Scientist: A helical methionine on the target touches aromatic side chains from two helices of our 69-residue minibinder. The target is an EF hand domain-containing protein from Streptosporangiales, possibly just one domain of it.

Target sequence: MAFSAADRLRMRFELLDVNGSGTLTSADFELYAARVCRVLGVPAGAPAAQALSEGCRRFWTGLAAAADLDRDGQVSYAEYRAFSHDDIWFAEYGEAYVAAVSTVCDLDDDGLIERDHFLGLHSAAGFPLSYTVKLFDDLDGGGTGRVSTAGFAAFLREFYTGAGELL

Starting binder: SKEEKWKELYDEFFEVLEKHHETGEIKYLNRLMEITDEMDALDYDDEEMKIYLDMFKNKVEKVAEHQAQ

Modelled complex:
């Protein structure tokens, strides 16, 4: 059974709603960043933690500017659905987030993400283990137990620009 | 068919989720839990559908935690 683009868009919204409130707020992005750093053991003052916090803030800023139409600090699914991700928006607001997320998992800065760090990131984001294992295996095409940082970044770009499939 | 029943439950899940968001009423949280139980009982043998069911179960847990606050 193939899911429509609308189905995938709705699921993306629900995954971003980290605290289950039903709307997207800056708190969802702050909570995500803090959870990731805690799970991976990255100190709050470290460059990787600061980059992740800034990337999340920038992503939220761009999303809110485009989608928070009544400026109440909340983005509903209806507002999120009406917003389209294009290359200009992504270059301004999304790229720093993708770079920071992919880099924070590469703890020894060797261009490779170890399996346990990949699973930890996605656990902090609220993804189920079944999804995370499937994604890791797909990205680790050679069965090496590691995923390239560049490969993960490319996947994230497709995920957030709407070009990629959830699986 | 199992596929048709699955799609009906899938569509209903998001309808009920929206009503819970709008109202905060626990009856909608209870229906979300029932929907995931019904999907589980269908035992629809499709890898992608099983992953979506896991995502729905995780979402129900998050919504329940928020409700308790």
């Amino acid at each position: 059974m193939a899911f429509s683009a609308a189905d995938r868009l709705r699921m993306r919204f629900e995954l971003l709603d980290v605290n289950g409130s039903g709307t997207l707020t800056s708190a969802d992005f702050e909570l995500y960043a803090a959870r990731v750093c805690r799970v991976l053991g990255v100190p709050a003052g470290a460059p990787a933690a600061q980059a992740l916090s800034e990337g999340c803030r920038r992503f939220w800023t761009g999303l809110a500017a485009a989608a928070d139409l009544d400026r109440d600090g909340q983005v509903s699914y209806a507002e999120y659905r009406a917003f389209s991700h294009d290359d200009i928006w992504f270059a301004e607001y999304g790229e720093a987030y993708v770079a920071a997320v992919s880099t924070v998992c590469d703890l020894d800065d060797d261009g490779l993400i170890e399996r346990d760090h990949f699973l930890g990131l996605h656990s902090a984001a609220g993804f189920p283990l079944s999804y995370t294992v499937k994604l890791f295996d797909d990205l680790d095409g050679g069965g090496t137990g590691r995923v390239s940082t560049a490969g993960f970044a490319a996947f994230l770009r497709e995920f957030y620009t709407g070009a990629g499939e959830l699986l | 068919s199992k596929e048709e029943k699955w799609k009906e439950l899938y569509d209903e899940f998001f309808e009920v989720l929206e009503k819970h968001h709008e109202t905060g009423e626990i009856k909608y949280l209870n229906r979300l839990m029932e929907i995931t139980d019904e999907m589980d009982a269908l035992d629809y043998d499709d890898e992608e559908m099983k992953i979506y069911l896991d995502m729905f179960k995780n979402k129900v847990e998050k919504v329940a935690e928020h409700q308790a606050q």

How do they fit together?

Colleague: The structures and binding effects we discuss are all inferred by computation, not observed. That methionine is the target's Met11. Binder helices 1 and 3 lie along its helix, reaching the target's Met1 and Phe3 at one end and its loop around Gly20 at the other. Helix 3 also meets the target around Pro128 and Leu167.

Scientist: What does p.Lys59His/p.Lys62Ser do in the binder's helix 3?

Colleague: Lys59 forms salt bridges with target Glu14 and Asp17, while Lys62 only grazes the loop around target Asn19. The pair is predicted to diminish binding. No reliable placement emerges for this variant, so blaming the lost salt bridges is only an inference.

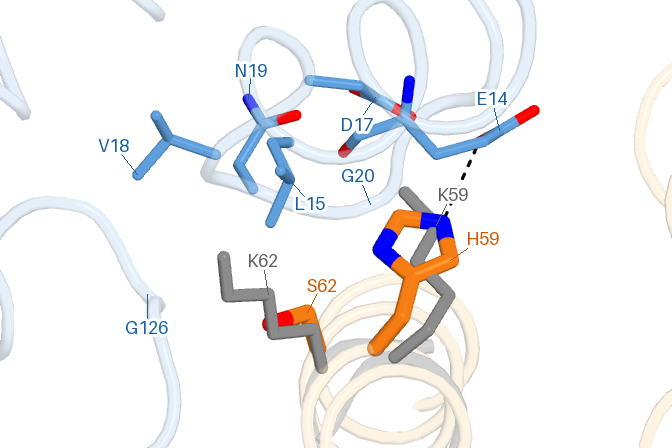
The p.Lys59His/p.Lys62Ser substitutions, with old side chains gray, new ones orange and target residues, including Glu14, Asp17 and Asn19, blue. These views use one predicted model apiece and draw its polar contacts as dashes; only those that persist from model to model count as bonds in the text.

Scientist: And p.Glu48Lys, on the starting binder?

Colleague: Glu48, early in helix 3, rests against target Phe3 and Leu167. Predicted affinity is higher, making this the best design so far. Lys48 keeps the Leu167 contact and forms a salt bridge with target Glu165, so a positive charge probably suits that acidic neighbour better.

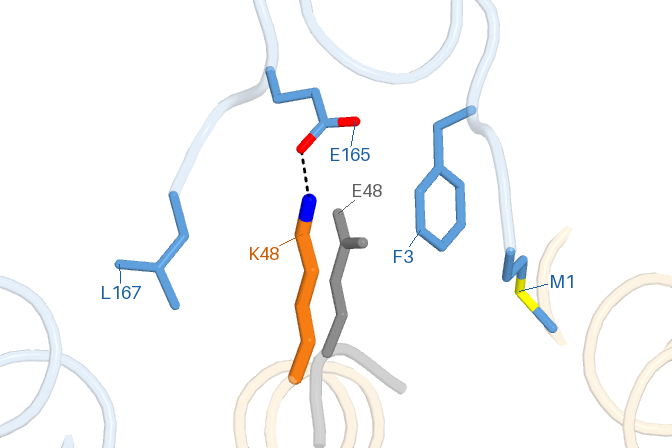
The p.Glu48Lys substitution beside target Phe3, Glu165 and Leu167.

Scientist: What about adding p.Met49Ala/p.Lys62Ala?

Colleague: In helix 3, Met49 touches target Met1 and Phe3, and Lys62 skims target Val18 to Gly20. This is expected to help, and both are kept. The alanines make little contact, but binder Trp6 reaches Phe3, binder Tyr10 hydrogen-bonds to target Asp7, and binder Asp46 to the Met1 backbone. Binder Asp11 no longer sits near the like-charged Asp7, though binder Lys7 loses a salt bridge there. Smaller side chains may let the binder settle better, but neither earns individual credit.

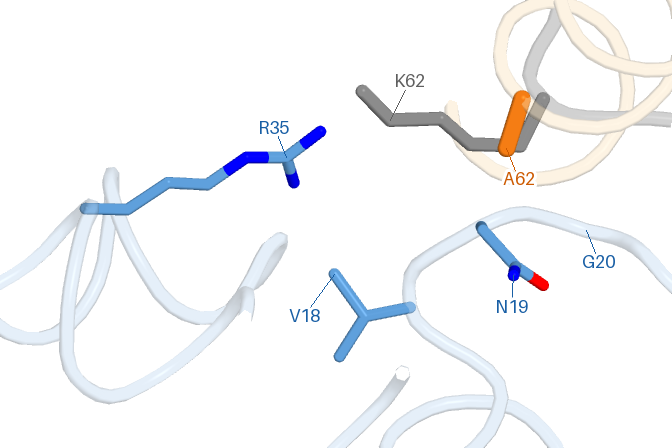
The p.Lys62Ala substitution near target Val18, Asn19 and Gly20.

Scientist: How does p.Ala49Met/p.Tyr52Phe fare?

Colleague: Ala49 brushes target Phe3, and Tyr52, a turn along helix 3, lies against target Phe3 and Met11. The variant scores far below the best design so far. Met49 finds no stable contact, while Phe52 keeps both partners and adds target Asp7. Binder Lys48 shifts to target Met1 and Asp7, and binder Trp6 and Lys7 lose their hold on the target's N-terminal end. That rearrangement may be the cost.

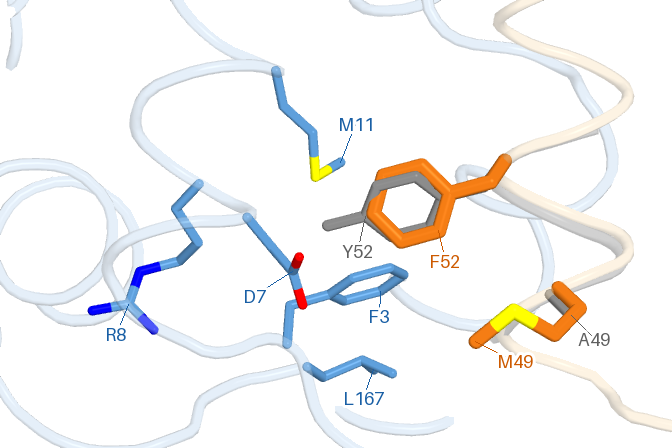
The p.Ala49Met/p.Tyr52Phe substitutions with target Phe3, Asp7 and Met11.

Scientist: What happens with p.Phe14Tyr/p.Met55Leu?

Colleague: Phe14 in helix 1 contacts target Arg10, and Met55 in helix 3 contacts target Met11. Together the changes are expected to hurt. Both contacts survive, and Leu55 adds target Pro128, yet binder Lys48, Trp6 and Lys7 rearrange as in the previous round. Branched leucine might seat the helix differently from flexible methionine, though the tyrosine could also contribute.

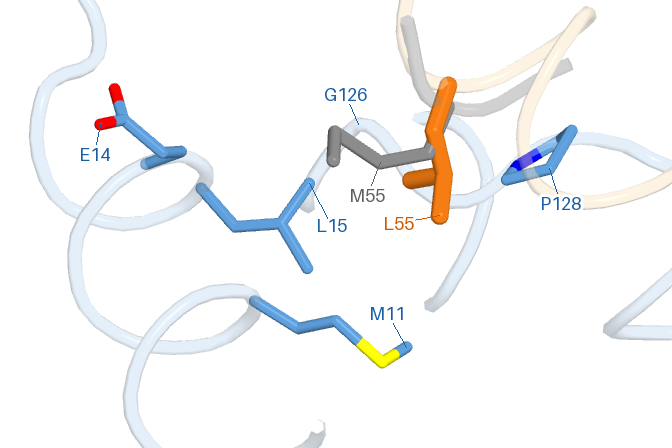
The p.Met55Leu substitution among target Met11, Leu15 and Pro128.

Scientist: And p.Lys59Asn/p.Ala62Leu?

Colleague: Lys59 engages target Glu14 and Asp17 through both salt bridges and backbone hydrogen bonds, while Ala62 hardly reaches the adjoining loop. Predicted affinity is much lower. Asn59 only hydrogen-bonds to Glu14, Leu62 stays marginal, and binder Glu18 loses its salt bridge to target Arg10. A short, neutral amide probably cannot replace lysine's reach and charge.

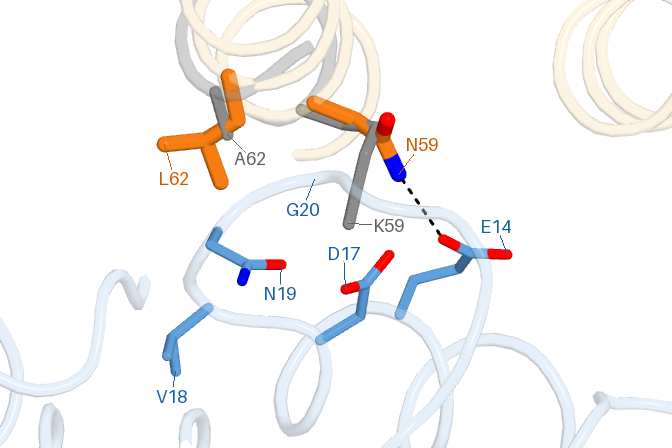
The p.Lys59Asn/p.Ala62Leu substitutions near target Glu14, Asp17 and Val18.

Scientist: What comes of p.Ala49Thr/p.Tyr52Phe?

Colleague: Again Ala49 is just within reach of target Phe3, and Tyr52 meets target Phe3 and Met11. The combination is predicted to be harmful. Thr49 touches target Met1, which binder Asp46 no longer rests against, and Phe52 adds target Leu167. Either the disturbance at Met1 or the missing tyrosine hydroxyl could be responsible.

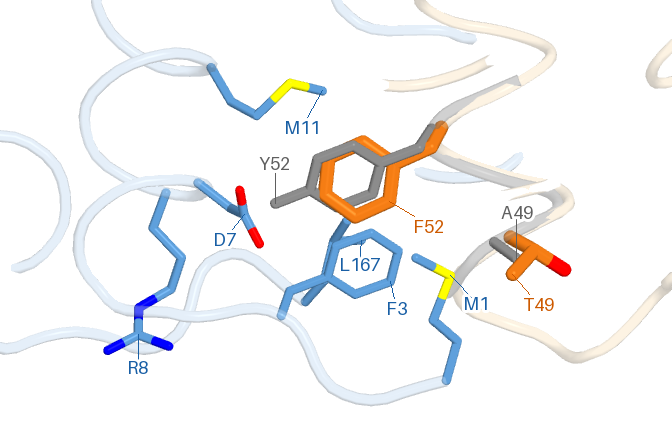
The p.Ala49Thr/p.Tyr52Phe substitutions with target Met1, Phe3, Met11 and Leu167.

Scientist: How about p.Tyr44Leu/p.Tyr52Phe?

Colleague: Tyr44, in the loop before helix 3, lies against target Met1 and hydrogen-bonds to its backbone, while Tyr52 touches target Phe3 and Met11. This is predicted to diminish binding sharply. Leu44 has no lasting contact, Phe52 adds target Asp7, and the N-terminal rearrangement returns. Losing a loop anchor plausibly matters, but p.Tyr52Phe has now accompanied several setbacks without being tested alone.

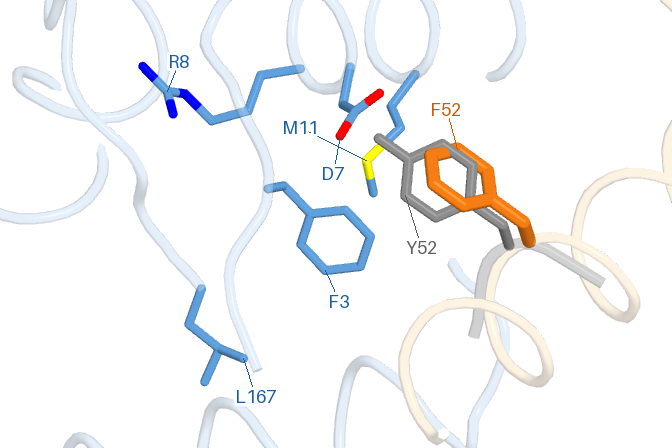
The p.Tyr52Phe substitution beside target Phe3, Asp7 and Met11.

Scientist: And p.Tyr52Leu/p.His66Thr?

Colleague: Tyr52 spans target Phe3 and Met11, and His66, late in helix 3, sits against target Gly20 and Ser21. The pair is expected to hurt badly. Leu52 retains only Phe3, Thr66 hydrogen-bonds to the backbone of target Asn19, and the same rearrangement appears. Leucine may be too small to bridge the surface that the ring covers.

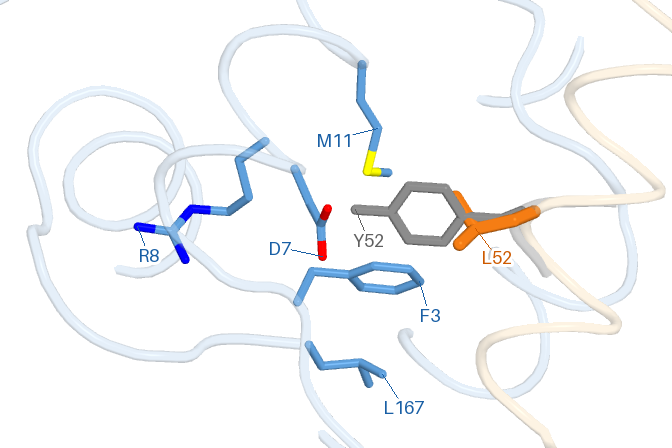
The p.Tyr52Leu substitution near target Phe3 and Met11.

Scientist: What does p.Asp46Trp do by itself?

Colleague: Asp46, in the binder's loop, touches target Met1 and hydrogen-bonds to its backbone. The variant scores below the best design so far. Trp46 lies against target Met1 and Phe3, but that backbone bond disappears, as does the one from binder Tyr10 to target Asp7. Extra packing apparently fails to repay those polar contacts.

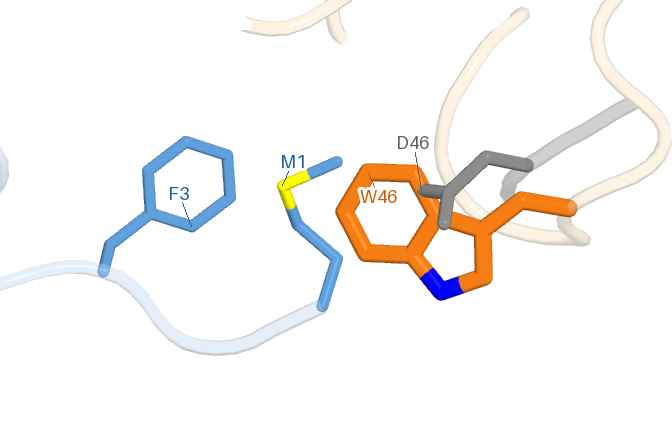
The p.Asp46Trp substitution with target Met1 and Phe3.

Scientist: And next door, p.Glu47Gln?

Colleague: Glu47 in helix 3 forms a salt bridge with target Lys134. The substitution is predicted to be harmless but brings no gain, so it is not kept. Gln47 still touches Lys134 without the charge pairing, suggesting that this salt bridge contributes little.

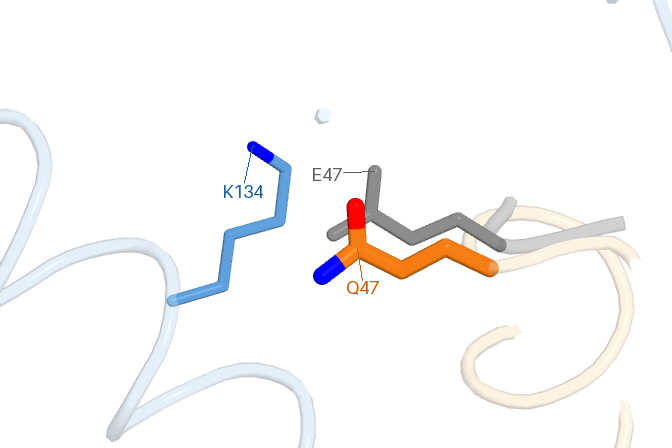
The p.Glu47Gln substitution beside target Lys134.

Scientist: What about p.Met55Phe/p.Lys59Met?

Colleague: Met55 rests on target Met11, and Lys59 holds target Glu14 and Asp17. Predicted affinity is far lower. Phe55 spreads across target Met11, Leu15, Phe127, Pro128 and Tyr131, but Met59 merely touches Glu14, and binder Glu18 loses its salt bridge to target Arg10. Losing lysine's polar network is a likely cause, though the bulky ring may share the blame.

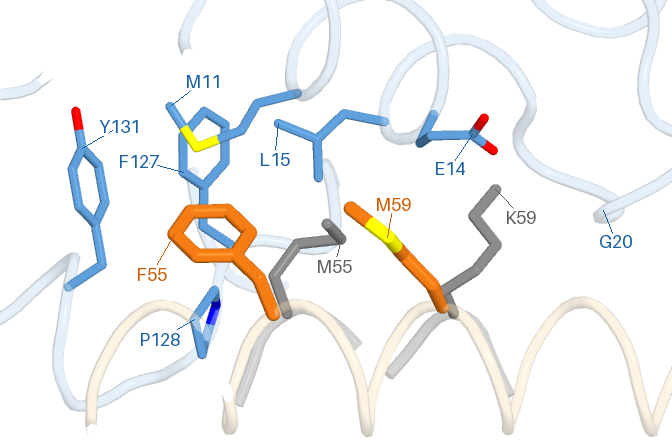
The p.Met55Phe/p.Lys59Met substitutions among target Met11, Glu14, Pro128 and Tyr131.

Scientist: How does p.His66Tyr compare?

Colleague: His66 contacts target Gly20 and Ser21. The variant scores about level with the best design so far, which stays unchanged. Tyr66 meets the same residues, so either ring seems to serve against this loop.

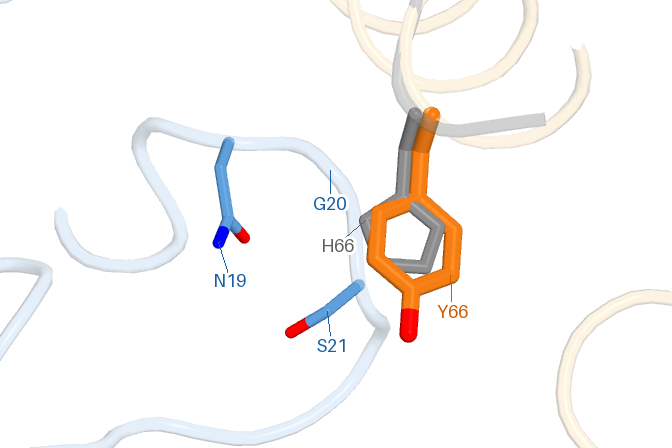
The p.His66Tyr substitution near target Asn19, Gly20 and Ser21.

Scientist: And p.Lys7Arg/p.Met33Tyr?

Colleague: Lys7 in helix 1 touches target Met1, whereas Met33 in helix 2 has no consistent target contact. The pair is predicted to boost binding, and both carry forward. Arg7 keeps Met1 and forms a salt bridge with target Asp7. Binder Ile51 gains target Ser130 and Leu167, and binder Met55 gains target Tyr131. Arginine's long reach is a plausible explanation, although Tyr33, still without a partner, could act indirectly.

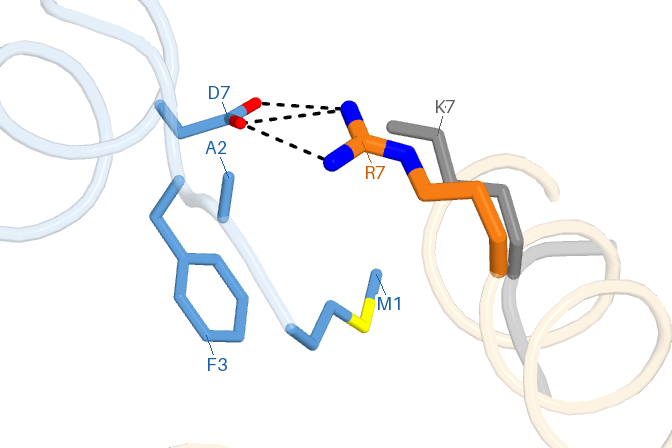
The p.Lys7Arg substitution with target Met1, Phe3 and Asp7.

Scientist: What follows from p.Phe14Tyr/p.Ile51Leu?

Colleague: Phe14 now contacts target Arg10 and Glu14, and Ile51 in helix 3 nestles among target Ser130, Tyr131, Lys134 and Leu167. Predicted affinity is essentially unchanged, and neither is kept. Tyr14 loses Glu14 and Leu51 loses Leu167, while binder Lys48 regains its salt bridge with target Glu165. These small changes may cancel out.

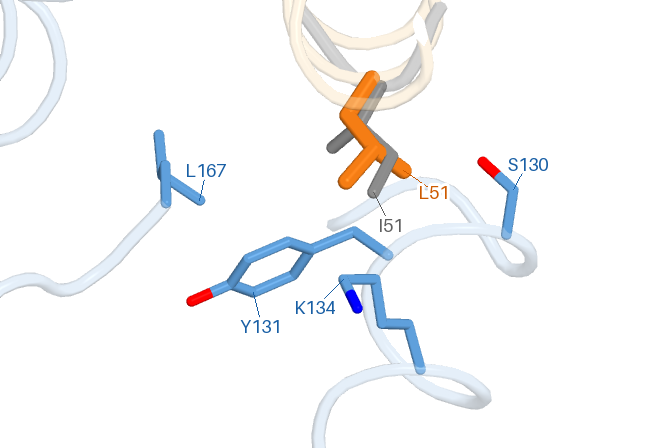
The p.Ile51Leu substitution among target Ser130, Tyr131, Lys134 and Leu167.

Scientist: And p.Phe56Leu/p.His66Tyr?

Colleague: Phe56 in helix 3 lies against target Met11, and His66 against target Gly20 and Ser21. This scores above the best design so far, and both stay. Leu56 only grazes Met11, while Tyr66 extends its contacts to target Asn19. Binder Tyr10 lets go of target Asp7, and binder Lys48 of target Leu167. Since p.His66Tyr alone makes no difference on an earlier background, the leucine or the combination may matter, but the contacts do not clearly explain the gain.

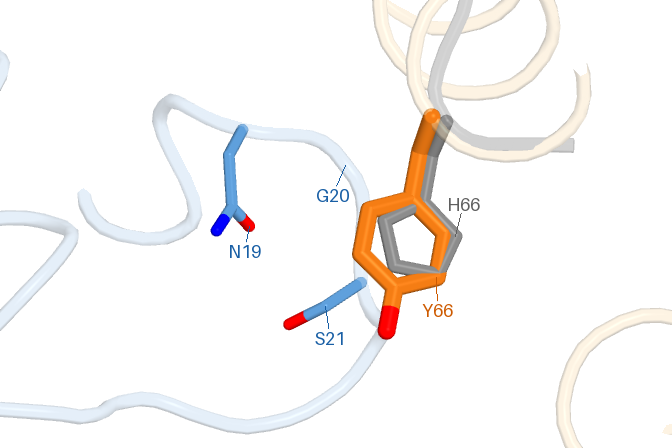
The p.His66Tyr substitution beside target Asn19, Gly20 and Ser21.

Scientist: Which design is best overall?

Colleague: That one, carrying p.Lys7Arg/p.Met33Tyr/p.Glu48Lys/p.Met49Ala/p.Phe56Leu/p.Lys62Ala/p.His66Tyr. Its predicted affinity is far higher than the starting binder's, and its interface is modelled with confidence.

Final sequence: SKEEKWRELYDEFFEVLEKHHETGEIKYLNRLYEITDEMDALDYDDEKAKIYLDMLKNKVEAVAEYQAQ

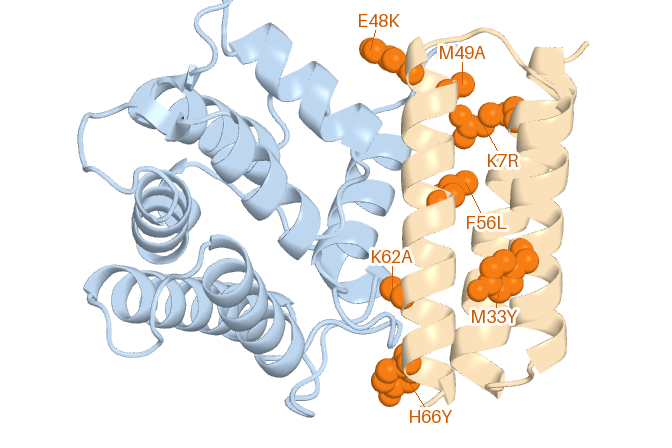
The whole final complex, with the target pale blue, the binder pale orange and side chains that differ from the start as orange spheres.

Scientist: So what does this target want from a binder?

Colleague: The predictions favor complementary charges: binder Lys59 against target Glu14 and Asp17, binder Lys48 near target Glu165, and probably binder Arg7 beside target Asp7 and binder Glu18 opposite target Arg10. In the middle they favor hydrophobic packing, with binder Tyr52 across target Phe3 and Met11, flexible binder Met55 between target Met11 and Pro128, and a branched aliphatic residue at binder position 51.

At the edges, they favor binder Trp6, Tyr44 and Asp46 around target Met1, and a ring at binder position 66 against the target's Gly20 loop. Alanines at binder positions 49 and 62 do well as a pair. They argue against trading Asp46's hydrogen bond for bulk, and against replacing binder Tyr52, Met55 or Lys59, although the evidence for those three comes only from paired substitutions.